Designing an antibody against a Virgibacillus AraC/XylS-type protein

How can one binding surface satisfy acidic, basic and oily neighbors at once? This site, on an HTH araC/xylS-type domain-containing protein from Virgibacillus, sets the acids E11, E15 and D19 near hydrophobic W10, I47 and I48 and positively charged K51. All structures and effects described here are computed predictions about the interface, not measurements.

Target: MSKDQASTEWEAAVEKVLDYIHHHLDSPIALSDLAAIASYSPYHLTIIFNKVTGISPFYYIFAVRIQTPRRYC

Starting antibody Fv: VH: EVQLVESGGGLVQPGGSLRLSCAASGFTISSYSFHWVRQAPGKGLEWVSAIMHVRGLIYYADSVKGRFTISRDNSKNTLYLQMNSLRAEDTAVYYCARDSYDEGRLASFLDVWGQGTLVTVSS VL: DIQMTQSPSSLSASVGDRVTITCQASQDIGTSLNWYQQKPGKAPKLLIYDAKTLYTGVPSRFSGSGSGTDFTFTISSLQPEDIATYYCQQSLLVPLTFGQGTKVEIK

Predicted structure:
């Protein structure tokens, strides 16, 4: 049966990625690190992240850094 | 059964305000992401706004930024679209739609739509 | 933003005909493409997601294909109840964007 309700696995994985991003804003963040945290390939993580959050991992990191400039100085 | 029902549409003058509601039944809105999509008379579908389940991330179409506000009230199982500074070009049927996933296919789609509510902005 | 260009804008066909609608994305969206049916006065209804997967309960005369930027929607044998407007929609990134629609009528 296709999943017609919110998936807790994708959202749980993305929550881990978001926690990592927010804790590492002051240093470089590699896509491969996010993928490892989520237990997906970089390709699958990117697609999952896009669909769960609406935007790319790169754009999310950029947007959060603008909002919290002390973390990437 | 899973259902979305929009309400709150009507006739309003330019510069006016309206609040649309989208009441859900048969499921809990707190577990899903939602979109507002509108359709001007005789025209196609236009995405307006989204509220995502994860972190409550919110997005707007450029044409409505600063004028429209999406929100949810989990205790009432209802989504809202507050529309301020309305213009004639905002005249449309407004739909709310639920966003769902198929994880095995890396896919997402709008699987449940309400029947729509008409907003007419006219002097 | 990802632009979706749908063709044709309208068509007329006879019951039993094969109907084909195309959709082109302004950038590579992989298979993140959905098709919706909208009958007059009604909300859109999901038919196909992920370019080619039929949604639950959708008749097998509907099909989709494509990836990247070029997508095709087909009704193998048009039925009277298929009179509607059909929309493609990219599901990769916000803002979600739709094709302008294809109105399908019976001759």
């Amino acid at each position: 049966m296709s999943k017609d309700q919110a998936s807790t696995e994708w959202e749980a994985a993305v929550e881990k990625v978001l926690d990592y991003i927010h804790h590492h804003l002051d240093s470089p963040i590699a896509l491969s690190d996010l993928a490892a945290i989520a237990s997906y390939s970089p390709y699958h993580l990117t697609i999952i992240f896009n669909k769960v959050t609406g935007i790319s991992p790169f754009y999310y990191i950029f947007a959060v850094r603008i909002q919290t400039p002390r973390r990437y100085c | 059964e899973v259902q979305l029902v929009e309400s709150g549409g009507g006739l309003v003058q330019p510069g006016g305000s309206l609040r649309l509601s989208c009441a859900a039944s048969g499921f809990t809105i707190s577990s899903y992401s939602f979109h507002w999509v509108r359709q001007a008379p005789g025209k196609g579908l236009e995405w307006v706004s989204a509220i995502m389940h994860v972190r409550g991330l919110i997005y707007y179409a450029d044409s409505v930024k600063g004028r429209f506000t999406i929100s949810r009230d989990n205790s009432k199982n209802t989504l809202y679209l507050q529309m301020n500074s309305l213009r004639a070009e905002d005249t449309a049927v407004y739909y709310c739609a639920r966003d769902s996933y198929d994880e095995g296919r890396l896919a997402s789609f709008l699987d449940v739509w309400g029947q729509g509510t008409l907003v007419t902005v006219s002097s | 933003d990802i632009q979706m260009t749908q063709s044709p804008s309208s068509l007329s066909a006879s019951v039993g005909d094969r109907v084909t609608i195309t959709c082109q994305a302004s950038q590579d969206i992989g298979t993140s493409l959905n098709w919706y049916q909208q009958k007059p006065g009604k909300a859109p209804k999901l038919l196909i997601y992920d370019a080619k997967t039929l949604y639950t309960g959708v008749p097998s005369r509907f099909s989709g294909s494509g990836s990247g930027t070029d997508f095709t929607f087909t009704i193998s044998s048009l039925q009277p109840e298929d009179i509607a407007t059909y929309y493609c929609q990219q599901s990769l990134l916000v803002p979600l964007t739709f094709g302008q629609g294809t109105k399908v009528e019976i001759k």

H: and L: mark the antibody's heavy and light chains, each numbered sequentially; unprefixed residues belong to the target. Each trial modifies the reference, the best design so far, which changes only where stated.

Problem 1. What do H:R98K and H:L106W do?

Solution. They are predicted to diminish binding sharply, leaving no reliable pose. H:R98 has no steady target contact, but H:L106, in CDR-H3, lies against H44, I47 and I48. Tryptophan may be too bulky there.

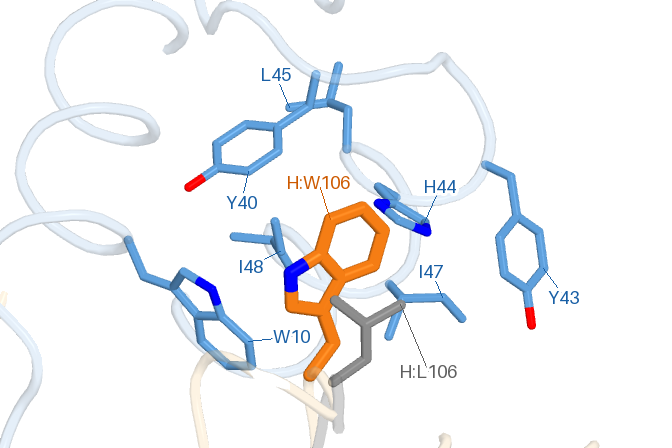
H:L106W overlaid on the reference pose near W10, H44, I47 and I48, with the old side chain gray, the new orange and target residues blue. These views use one predicted model apiece and draw its polar contacts as dashes; the text goes by what most predictions agree on, which may be fewer bonds.

Problem 2. How do H:Y32W and H:Y59H fare?

Solution. The modelled interaction gets stronger, and this becomes the reference. In CDR-H1, tyrosine touches only Q5, whereas the broader tryptophan covers K3 through A6 and hydrogen-bonds to the D4 backbone. In CDR-H2, H:H59 keeps tyrosine's bond to the T53 backbone and its contact with I55. The added coverage may explain the gain, though neither substitution is tested alone.

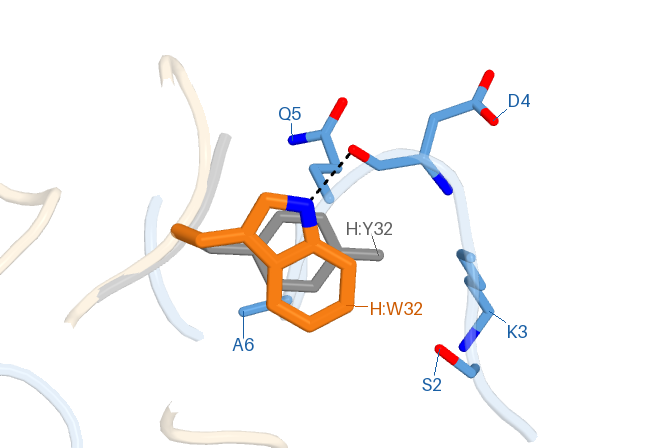
H:Y32W beside K3, D4, Q5 and A6.

Problem 3. What follows from H:H53R with H:L106I?

Solution. The predicted effect is strongly negative. Arginine in CDR-H2 forms a salt bridge with E11 but gives up histidine's hydrogen bond and packing there, while isoleucine trades I48 for I47. Charge pairing evidently does not guarantee a better fit.

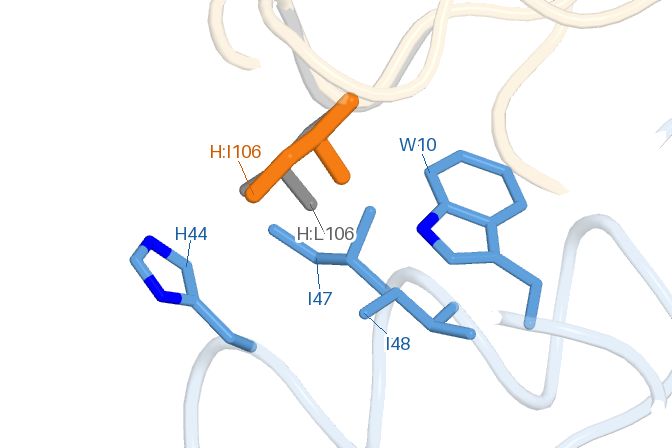
H:L106I among W10, H44, I47 and I48.

Problem 4. What about H:S108N and L:L93K?

Solution. These are expected to hurt badly, and no dependable pose emerges. H:S108 rests against K51, and L:L93, in CDR-L3, against N50 and I55. Asparagine may crowd the first spot, or lysine's charge may suit the second poorly.

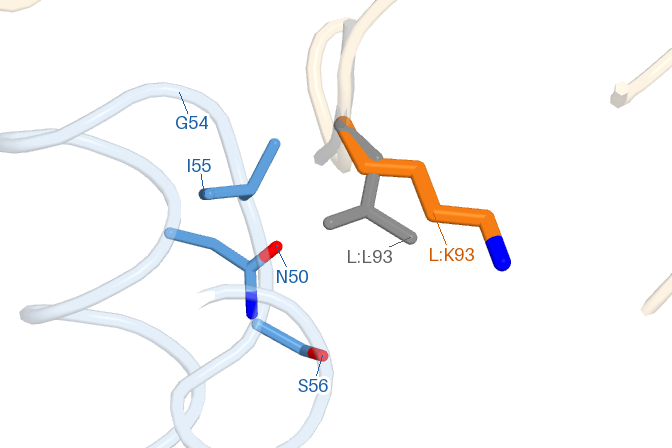
L:L93K near N50, G54 and I55.

Problem 5. How does the design respond to H:D111Y and L:L92H?

Solution. The modelled interaction gets weaker. Position L:92 stays marginal. H:Y111 reaches D4, unlike the aspartate, and H:R98 and H:S100 also engage D4. However, H:S31 loses Q5 and A6, and H:W32 loses K3, so the new contacts may merely displace better ones.

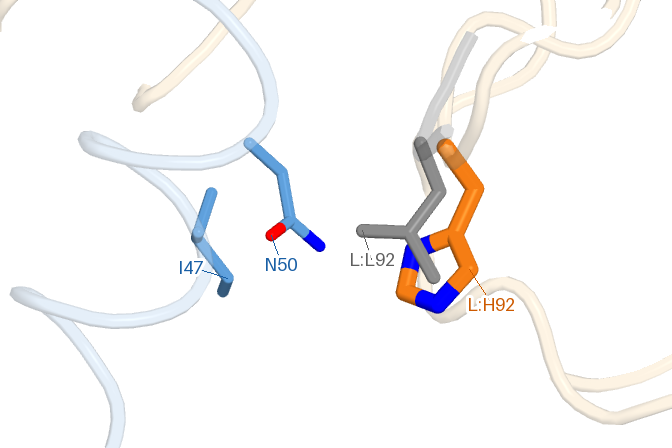
L:L92H near I47 and N50.

Problem 6. What happens with H:S31K and H:L106S?

Solution. Predicted binding falls steeply, and the pose becomes uncertain. H:S31 normally meets Q5 and the A6 backbone. A small, polar serine at H:106 probably cannot replace leucine's cover over W10, H44 and I48, though the lysine may also contribute.

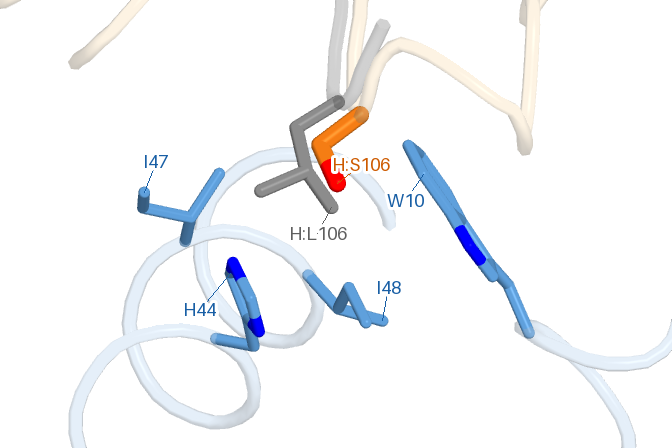
H:L106S facing W10, H44, I47 and I48.

Problem 7. What is the effect of H:A107S, H:S108T and L:L93I?

Solution. The predicted effect is negative. Position H:107 still only grazes W10 and K51, and threonine keeps serine's contact with K51. Isoleucine holds I55 but loses N50, and L:S91 loses its hydrogen bond to K51. These losses may outweigh bonds gained elsewhere to W10 and E11.

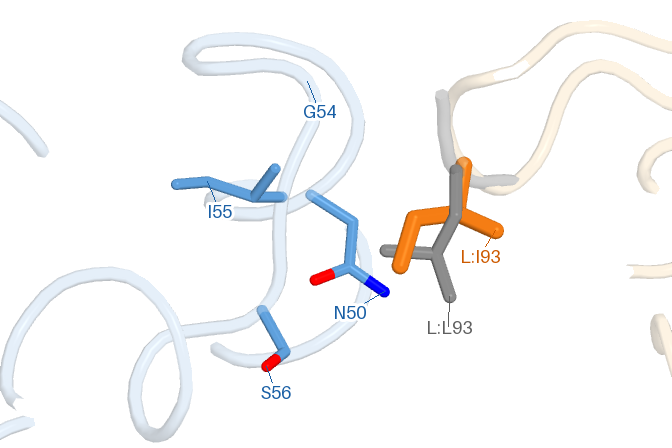
L:L93I near N50 and I55.

Problem 8. What if H:H53R accompanies H:A107S and H:S108T?

Solution. The set is expected to hurt greatly, with no trustworthy pose. The latter two substitutions, near K51, appeared in the milder loss of trial 7, so suspicion falls on replacing the histidine that bonds to E11.

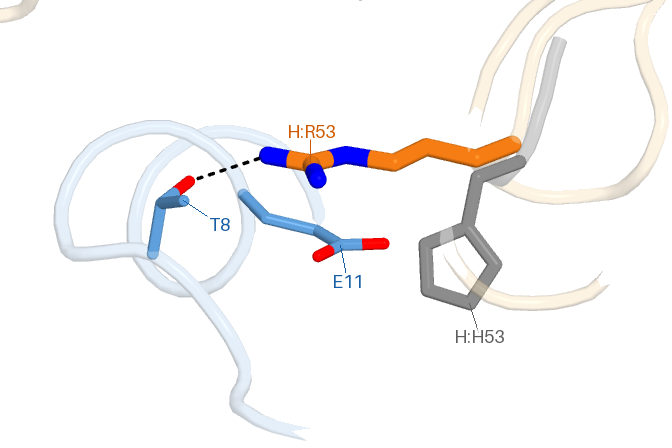
H:H53R near T8 and E11.

Problem 9. How do H:Y101D and H:L106I perform?

Solution. They are predicted to diminish binding severely, and the model finds no convincing pose. H:Y101 spans A6, S7, W10 and V52, beside H:L106 on W10. Aspartate removes that ring and brings negative charge near E11, plausibly the larger disruption.

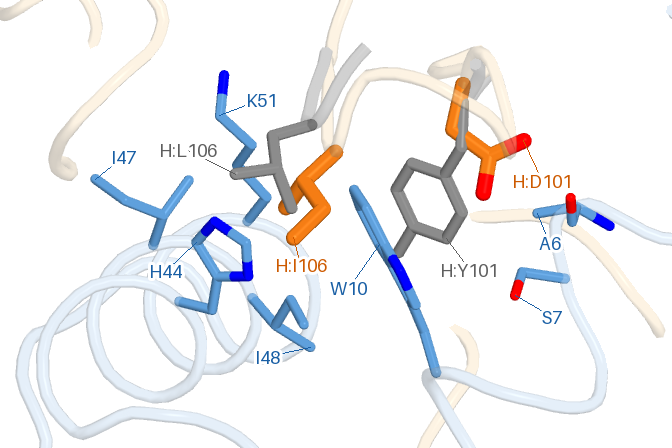
H:Y101D and H:L106I overlaid on the reference pose near S7, W10, H44 and I48.

Problem 10. What comes of H:S31N, H:H53K and L:S32Y?

Solution. The modelled interaction gets much weaker. Asparagine loses serine's backbone bond to A6, and tyrosine in CDR-L1 exchanges a hydrogen bond to K51 for packing against I47 and K51. Lysine makes a salt bridge with E11, which again fails to carry the design.

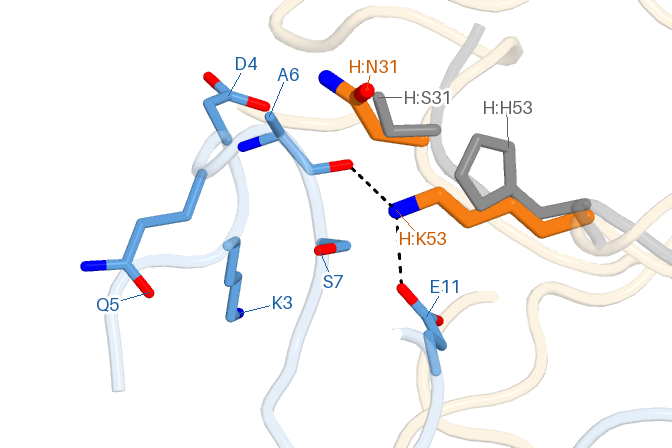
H:S31N and H:H53K near Q5, A6 and E11.

Problem 11. Where do H:S108W and L:V94L lead?

Solution. The predicted effect is heavily negative, with no credible pose. L:V94 normally sits on G54 and bonds to its backbone. Leucine is a modest enlargement, so tryptophan in serine's place against K51 seems the likelier obstacle.

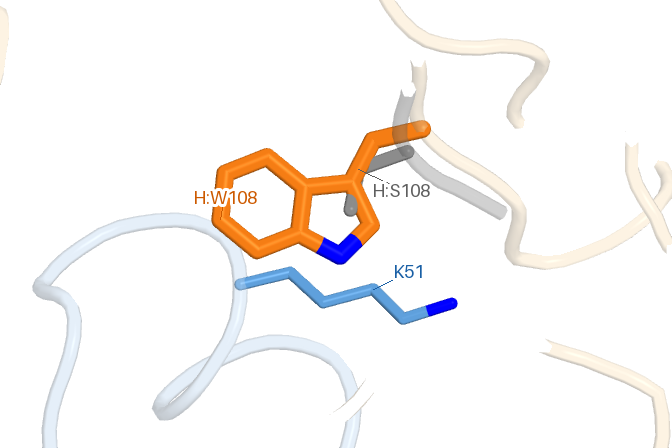
H:S108W beside K51.

Problem 12. What do H:D111G, L:L92N and L:V94F do?

Solution. Together they are expected to hurt considerably. Glycine only brushes D4, and L:N92 gains a backbone hydrogen bond to N50. Phenylalanine stays on G54 but loses valine's backbone bond, while the bonds from L:S91 to K51 and H:S31 to A6 disappear. No single cause is isolated.

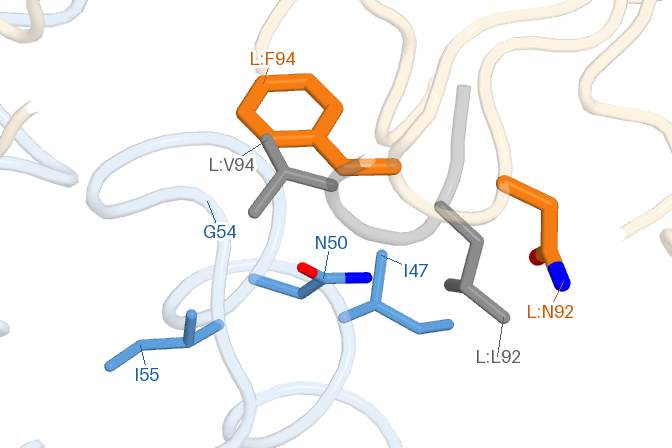
L:V94F and L:L92N near N50, G54 and I55.

Problem 13. How do H:S100V, H:S108T and L:S91D fare?

Solution. They are predicted to boost binding and become the reference. Aspartate in CDR-L3 turns serine's hydrogen bond with K51 into a salt bridge, threonine stays against K51, and valine just reaches Q5. H:Y101 also regains its bond to E11. Complementing the lysine's charge is a likely contributor, but the credit is shared.

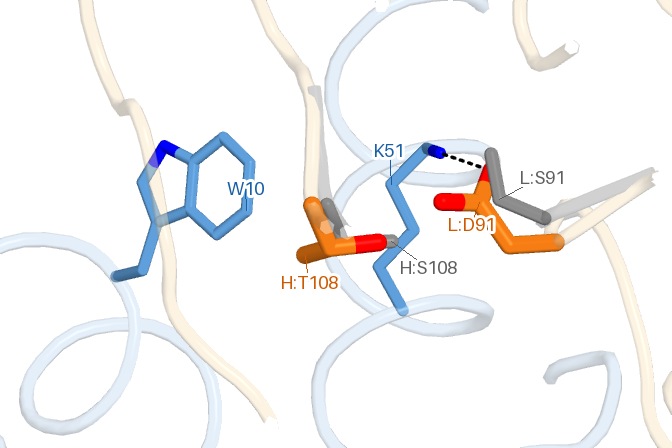
H:S108T and L:S91D near W10 and K51.

Problem 14. What results from H:S31R and L:D91I?

Solution. The modelled interaction weakens markedly. Arginine gains a salt bridge with D4 but loses the backbone bond to A6. Isoleucine holds K51 only through its backbone, suggesting that the lost charge pair matters.

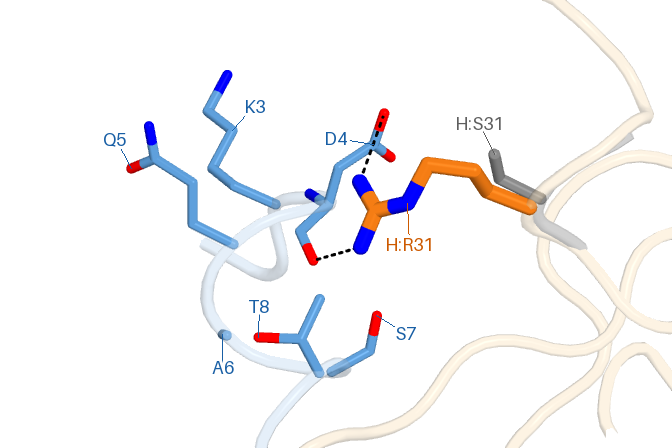
H:S31R beside D4, Q5 and A6.

Problem 15. What about H:Y101T and H:A107Q?

Solution. The predicted effect is strongly negative. Glutamine remains as peripheral as alanine. Threonine touches S7 and W10 but abandons tyrosine's contacts with Q5, T8, E11 and V52, probably because it is too short to span them.

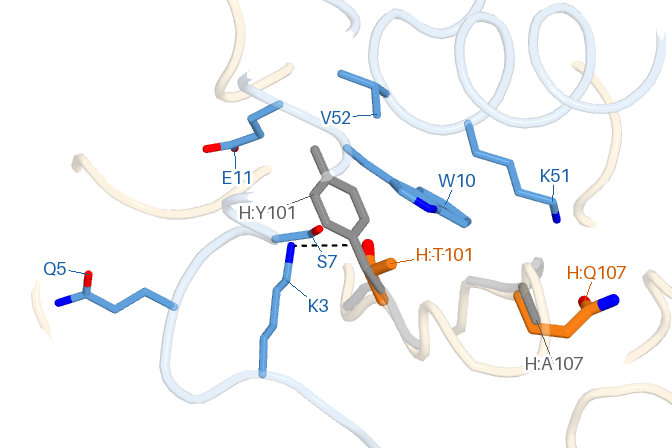
H:Y101T and H:A107Q near W10, E11, K51 and V52.

Problem 16. What happens with H:D99L and L:V94L?

Solution. The pair is expected to help and becomes the reference. H:L99 drops a backbone bond to Q5 and grazes K51, while L:L94 stays on G54 without valine's backbone bond. L:D91 adds a backbone bond to K51, and H:H59 reaches G54. These contacts do not clearly explain the gain.

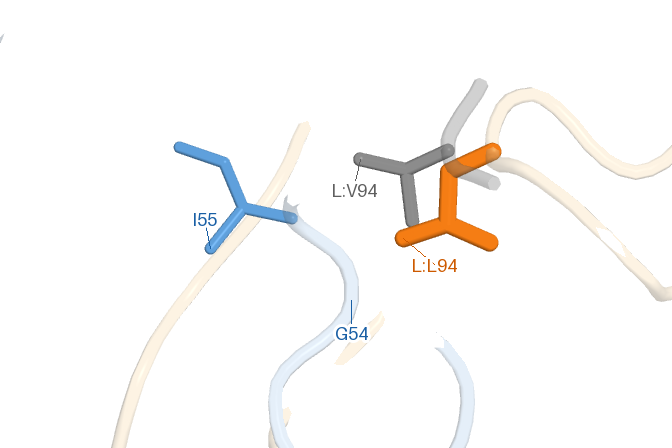
L:V94L beside G54 and I55.

Problem 17. What is the effect of H:L106I and L:L93I?

Solution. Predicted binding is essentially unchanged, so the reference stands. H:I106 covers W10, H44, I47 and I48 as leucine does, and L:93 remains marginal at N50. This tolerance suggests that the partners of H:L106I drove the losses in trials 3 and 9.

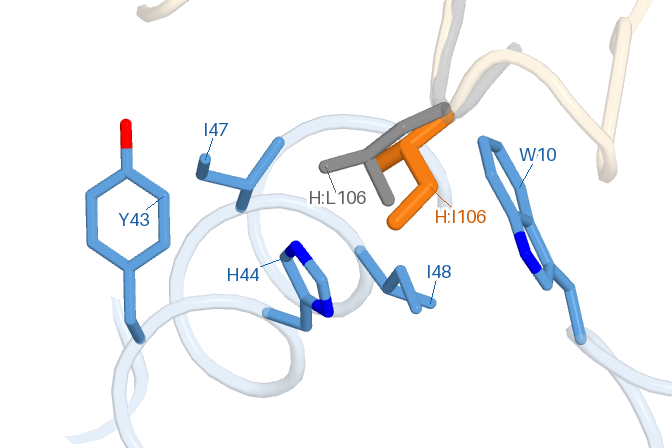
H:L106I among W10, H44, I47 and I48.

The best design comes from trial 16 and carries H:Y32W, H:Y59H, H:D99L, H:S100V, H:S108T, L:S91D and L:V94L. Its modelled interaction is much stronger than the starting one, and its pose is confident, although H:W32 no longer makes a steady target contact.

Final design: VH: EVQLVESGGGLVQPGGSLRLSCAASGFTISSWSFHWVRQAPGKGLEWVSAIMHVRGLIHYADSVKGRFTISRDNSKNTLYLQMNSLRAEDTAVYYCARLVYDEGRLATFLDVWGQGTLVTVSS VL: DIQMTQSPSSLSASVGDRVTITCQASQDIGTSLNWYQQKPGKAPKLLIYDAKTLYTGVPSRFSGSGSGTDFTFTISSLQPEDIATYYCQQDLLLPLTFGQGTKVEIK

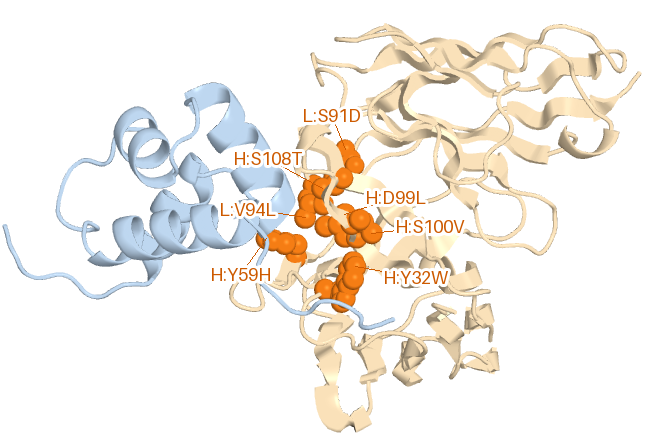
The final complex, with the target pale blue, the binder pale orange and substituted side chains as orange spheres.

For this target, the predictions favor surrounding K51 with an acid at L:91, a small hydrogen-bonding residue at L:32, and serine or threonine at H:108. They favor leucine or isoleucine at H:106 over W10, H44, I47 and I48, with tyrosine at H:101 and histidine at H:53 meeting E11. Histidine at H:59 and leucine at L:94 cover the T53 to I55 stretch. H:R55 pairs with E15 and D19, though it is never varied.

The predictions disfavor designs with arginine or lysine at H:53, small residues at H:101, larger residues at H:31, or tryptophan at H:106 or H:108. Because substitutions always come in groups, these preferences are inferences.